Review of a nanobody design against a possible anti-sigma factor antagonist

The target is a possible anti-sigma factor antagonist from Oceanospirillaceae.

Target sequence: MSNLATVKSDLFLALDGSLDALAVEILKPRFDELVQSHSDVVLVLNKTDFIDSSGIGAIVFLFKRLREVNRKLSLVGVHGQPLELLNHLRINKTIDIN

Starting nanobody, numbered sequentially along the chain: EVQLVESGGGLVQPGGSLRLSCAASGFTFSSYPMSWVRQAPGKGLEWIGRIDTDGSTKYNPSLESLVTISRDNSKNTLYLQMNSLRAEDTATYYCARIDIYDDGNITIMKVYWGQGTTVTVSS

Predicted complex (target, then binder):
């Protein structure tokens, strides 16, 4: 309620829960829609406490697809295990994590 | 096509008051809740508040004593009244229409932004 994001965007997607193989399967059609929207995308992960290799792959794939249409992906609210894993894998060097 | 144009920004001294306006077109204004959002230089977006179609309002608790949101549906205009302004209230102020789509697993928010109007609170 107090803050939407650190990055201004026309499109915000908020996840509720872990970003694992099952979640990725459910999210894939939505990610397809986000790429087709012609907007920069902010992914809100403040309710995501866990991410596995499937989730990492999905984020990287979304980033690459958005980049192909000259759009940005930003992650906000990243904390705990997802933040540690994304930093360990150096994804923070490529994708803006705020 | 949704269009939102803010106005009324400018330089104001600390302790002063200012009323911002947002002219809306391209949609049925009276049918949508409307919001104000601000962004101070170098800072993230801060939600100020929302006014629903029935005129009821909700505010960011940290700003509630300083701001009042109103609307005039006959003029397609959203207003933000700000009082007792401080230097930290220096920001670009945006009116916004926020459409929320929730399917139980994810929430998607589509935001229609105005261009913003800049308020500078300074001696």

All structures and the effects of all edits are inferred from computational predictions, not measured.

The first variant makes the CDR3 edit M109D and is far less likely to bind, by the model. Binder M109 forms a backbone hydrogen bond with target F12 and rests its side chain against that residue, whereas the aspartate variant has no reliable placement. A short, charged side chain is probably a poor partner for a nonpolar ring. The starting design remains the template, the running best on which each variant is built.

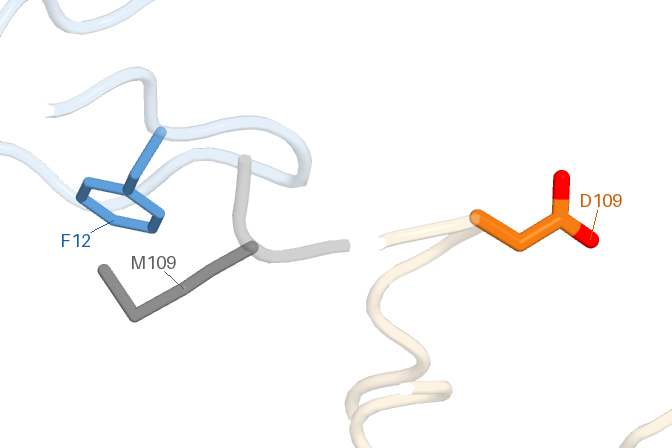
M109D laid onto the template's pose near target F12, with the old side chain gray, the new one orange and the target blue. Here and below, any dashes link polar atoms that lie close in one sampled model; the text goes by what most predictions agree on, which may be fewer bonds.

With I106L/V111Y, predicted affinity falls sharply. In the template, binder I106 sits among target L13, L15, L27 and R30, where a strand meets a helix, while binder V111 pairs its backbone with target D10 and touches F12. The variant's pose is uncertain, and the loss cannot be assigned to either edit.

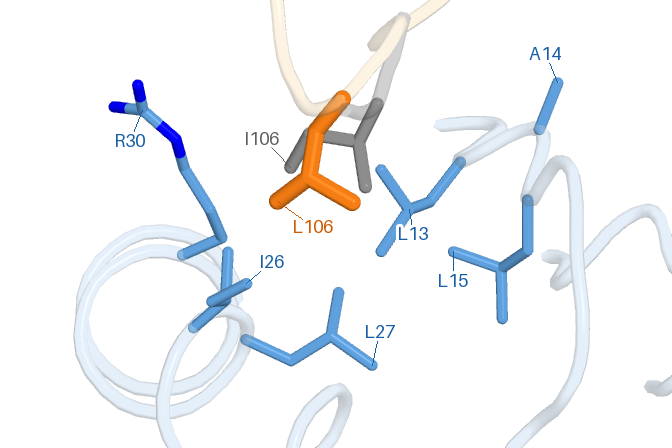
The I106L edit beside target L13, A14, L15, I26, L27 and R30.

I106V/T107V underperforms badly in silico. Valine offers one carbon less to the target leucines around binder position 106, which may loosen the packing. Binder T107 bonds to target A14 through its backbone, as valine could in principle, but the model finds no convincing complex in which to separate the two effects.

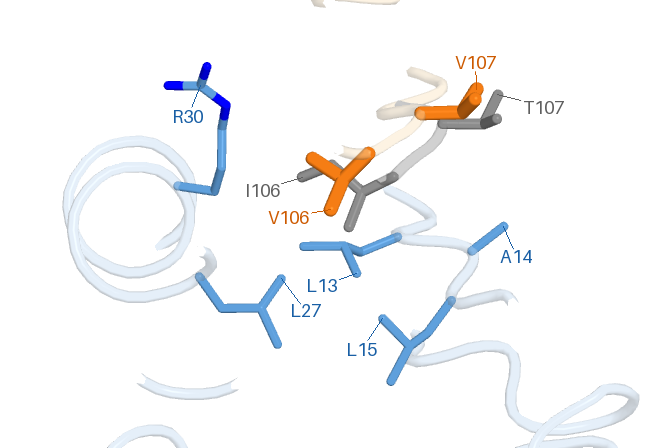
I106V/T107V with target L13, A14, L15, L27 and R30.

I98V is computed to be highly unfavorable. Binder I98, at the base of CDR3, has no consistent contact with the target, yet removing one methyl group leaves the nanobody without a dependable pose. The contacts do not explain this result.

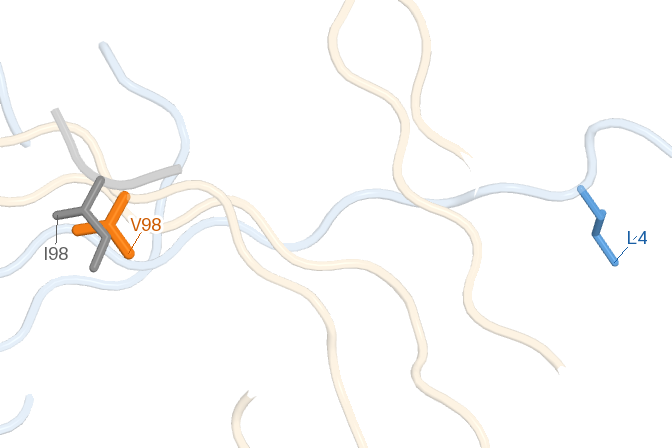
I98V shown with target L4.

Predicted affinity also drops steeply with I98L, and the placement is again uncertain. Leucine keeps the size and nonpolar character of isoleucine but moves the branch point. One possibility is that the exact shape of binder I98 helps support the loop.

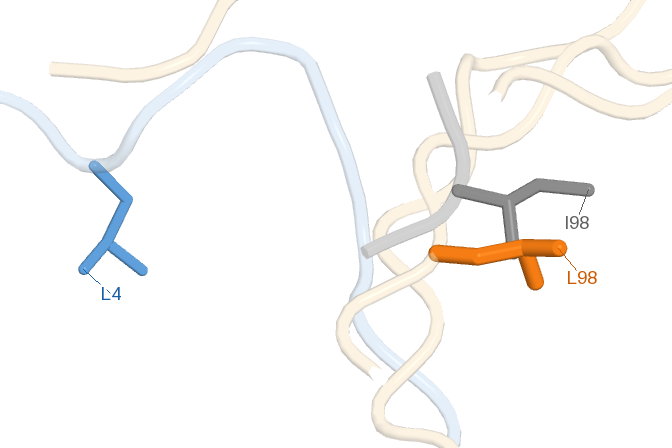
I98L shown with target L4.

The variant I106V/T107M is less likely to bind, by the model. Neither the packing against the target leucines nor the backbone bond to target A14 can be confirmed, because the pose is unresolved. The loss is milder than with I106V/T107V, which suggests that methionine is better tolerated than valine at binder position 107, at least alongside V106.

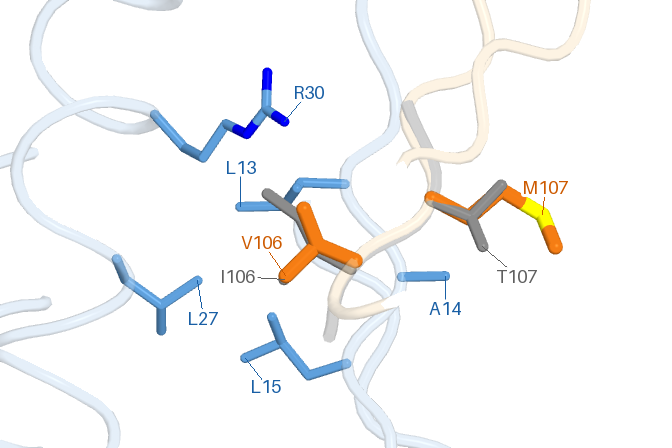
I106V/T107M with target L13, A14, L15, L27 and R30.

D103Y/K110Y underperforms the template in silico. It removes the salt bridge from binder D103 to target R30 and replaces binder K110, which only grazes target D10 and L11. With two charges changed together and no trustworthy placement for the tyrosines, the cause stays open.

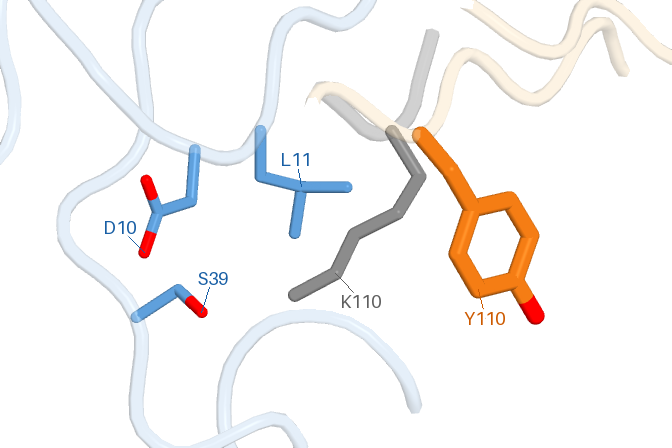
The K110Y edit laid onto the template's pose near target D10, L11 and S39.

With M109Y, predicted affinity rises. Binder Y109 keeps the backbone bond and packing with target F12 and also reaches target L4, while framework W47 of the binder gains a contact with target S2. The broad aromatic ring probably covers this nonpolar patch more fully than methionine does. This variant becomes the template.

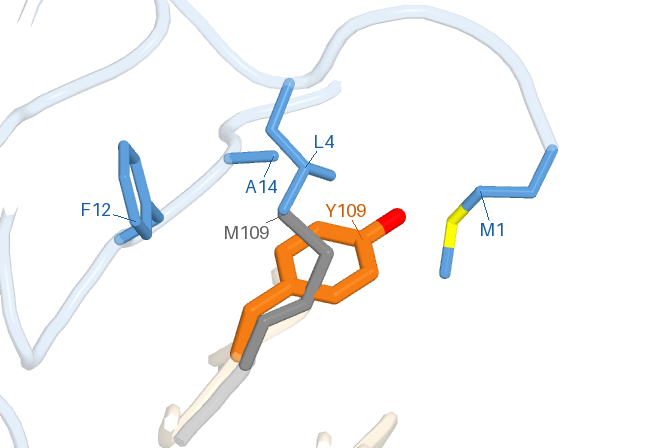
M109Y with target M1, L4, F12 and A14.

I108T makes the nanobody much less likely to bind, by the model. Binder I108 lies against target L13, and the threonine variant cannot be placed with confidence. Threonine retains the branching that suits a strand, so the likely problem is a smaller, more polar side chain at a hydrophobic contact.

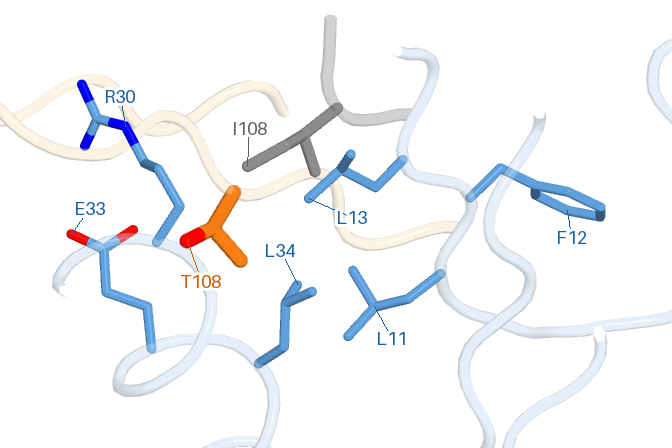
I108T laid onto the template's pose near target L11, F12, L13, R30, E33 and L34.

Y109P is computed to be strongly unfavorable and yields no credible pose. Proline removes the aromatic ring that covers target L4 and F12. It also lacks an amide hydrogen and constrains the main chain, so it probably disrupts the backbone pairing with target F12.

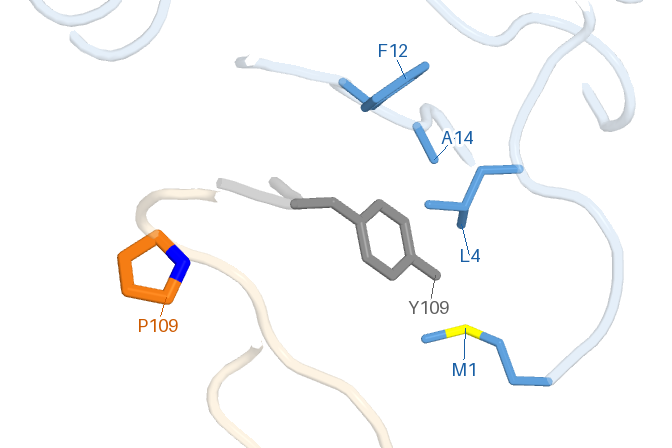
Y109P laid onto the template's pose near target M1, L4, F12 and A14.

For I98M/T107V, predicted affinity falls a long way. In the current template, binder I98 touches target M1 and binder T107 keeps its backbone bond to target A14, but the variant's contacts are too uncertain to read. The loss agrees with the earlier sensitivity of position 98, although either edit could be responsible.

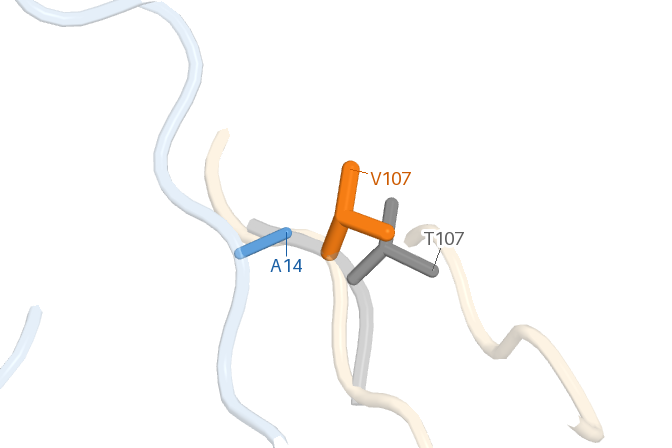
The T107V edit beside target A14.

T107V/Y109R underperforms by a wide margin in silico. It alters two binder residues that pair with the target strand, at A14 and F12, and trades the ring against target L4 and F12 for a flexible, charged chain. No clear pose emerges, and this variant alone cannot apportion the loss.

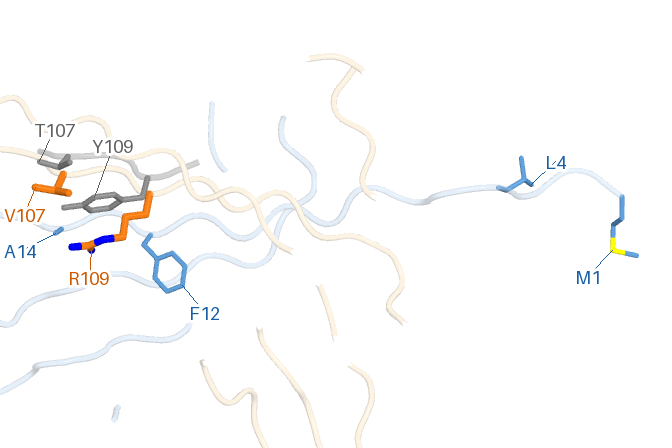
T107V/Y109R with target M1, L4, F12 and A14.

Y109Q is far less likely to bind than the template, by the model. Glutamine preserves the backbone bond and packing with target F12 but no longer reaches target L4. The binder framework also loses two contacts, L45 with target K8 and W47 with target S2. Backbone pairing alone seems insufficient here, and a polar amide is probably a poor substitute for the ring.

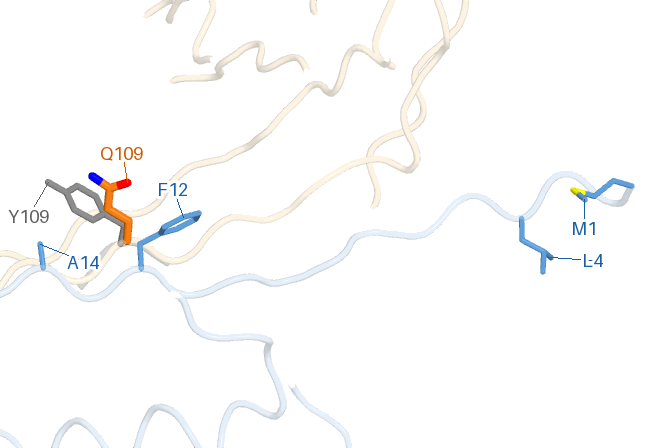
Y109Q with target M1, L4, F12 and A14.

The pair I98A/T107S is computed to be very unfavorable. Alanine removes most of the binder side chain that touches target M1, and serine removes the branching from the residue paired with target A14. Either might loosen the loop, but there is no reliable pose to support that reading.

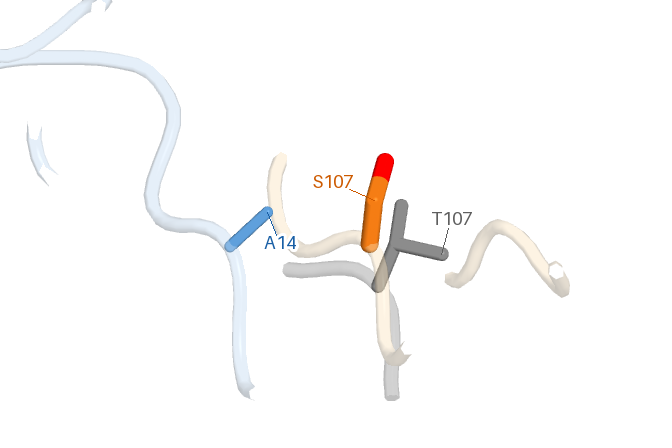
The T107S edit beside target A14.

With Y109R alone, predicted affinity falls. Arginine holds the backbone bond and packing with target F12 while giving up target L4. It costs less than glutamine, perhaps because its longer chain and flat end replace more of the ring's surface. It also costs less than T107V/Y109R, which points to a separate penalty for valine at binder position 107.

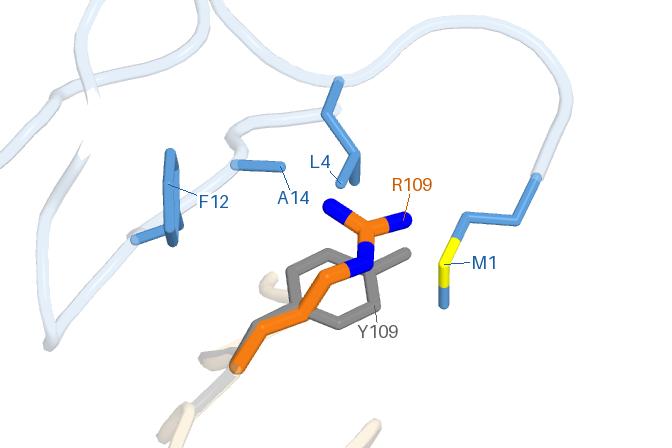
Y109R with target M1, L4, F12 and A14.

N105Y outperforms the template in silico. Binder N105 touches target I26, and tyrosine keeps that contact while adding a backbone hydrogen bond with target D16. Binder L45 also recovers a backbone bond to target A5 seen in the starting design. The ring may seat the loop against the helix so that the strand pairing extends further. The template now carries N105Y/M109Y.

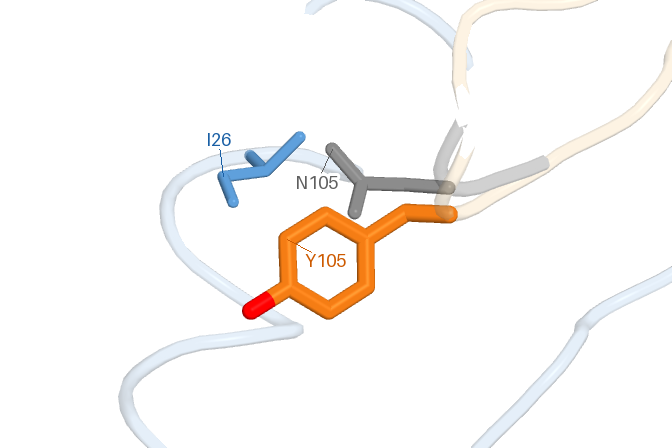
N105Y beside target I26.

D103L/I106Y is more likely to bind, by the model. In the template, binder I106 contacts target L13 and L27. Tyrosine keeps both, adds target L15, I26 and R30, and hydrogen bonds to R30, while binder Y105 gains a contact with target L27. Binder L103 gives up the salt bridge and only brushes target R30. Fuller packing between strand and helix plausibly outweighs that loss, though neither edit is tested alone. Both are carried forward.

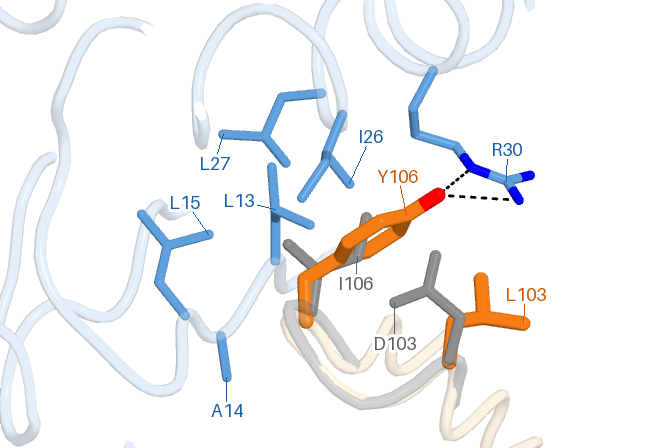
D103L/I106Y with target L13, A14, L15, I26, L27 and R30.

The best design overall is D103L/N105Y/I106Y/M109Y. It far outperforms the starting nanobody in silico, although its interface is predicted with only moderate confidence.

Final sequence: EVQLVESGGGLVQPGGSLRLSCAASGFTFSSYPMSWVRQAPGKGLEWIGRIDTDGSTKYNPSLESLVTISRDNSKNTLYLQMNSLRAEDTATYYCARIDIYDLGYYTIYKVYWGQGTTVTVSS

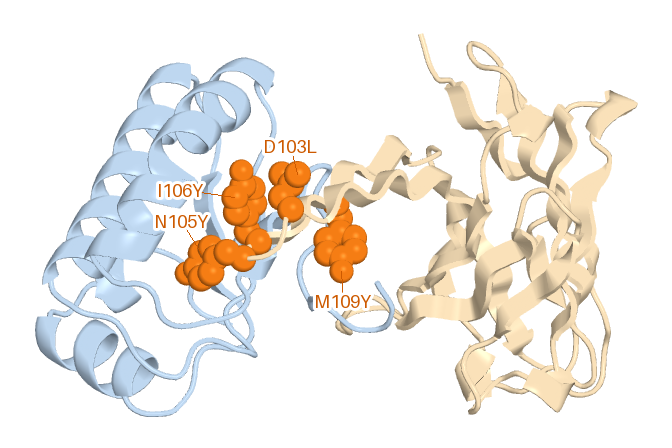
The whole final complex, with the target pale blue, the binder pale orange and the side chains that differ from the start as orange spheres.

The predictions favor a CDR3 that runs along the target's strand and pairs with it backbone to backbone. In the final design, binder Y105, T107, Y109 and V111 bond in this way to target D16, A14, F12 and D10, respectively. The binder framework supports one end, with L45, Y94 and W113 gathered around target K8 and W113 also bonded to the backbone of target S9.

On that scaffold, the model prefers large aromatic side chains over the target's nonpolar surfaces. Binder Y105 covers target L15, A23, L27 and the loop at D16 and G17, and hydrogen bonds to the backbone of target S18. Binder Y106 lies between strand and helix, offering a ring to the target leucines and a hydrogen bond to target R30. Alongside it, the salt bridge from binder position 103 appears dispensable. Tyrosine is also the best residue tried at binder position 109, against target F12, although its contact with target L4 does not persist in the final complex. Single edits support the tyrosines at 105 and 109, whereas Y106 is supported only together with L103.

Elsewhere in the binder, the predictions favor keeping isoleucine at 98 and at 108, which end up against target M1 and R30 respectively, and threonine over valine at 107. They argue against proline, glutamine or the charged residues tried at 109, a small polar residue at 108, and even conservative edits at 98. Valine or leucine at 106 and tyrosine at 110 or 111 appear only in double edits that underperform in silico, so they merit caution, though their individual effects are unknown.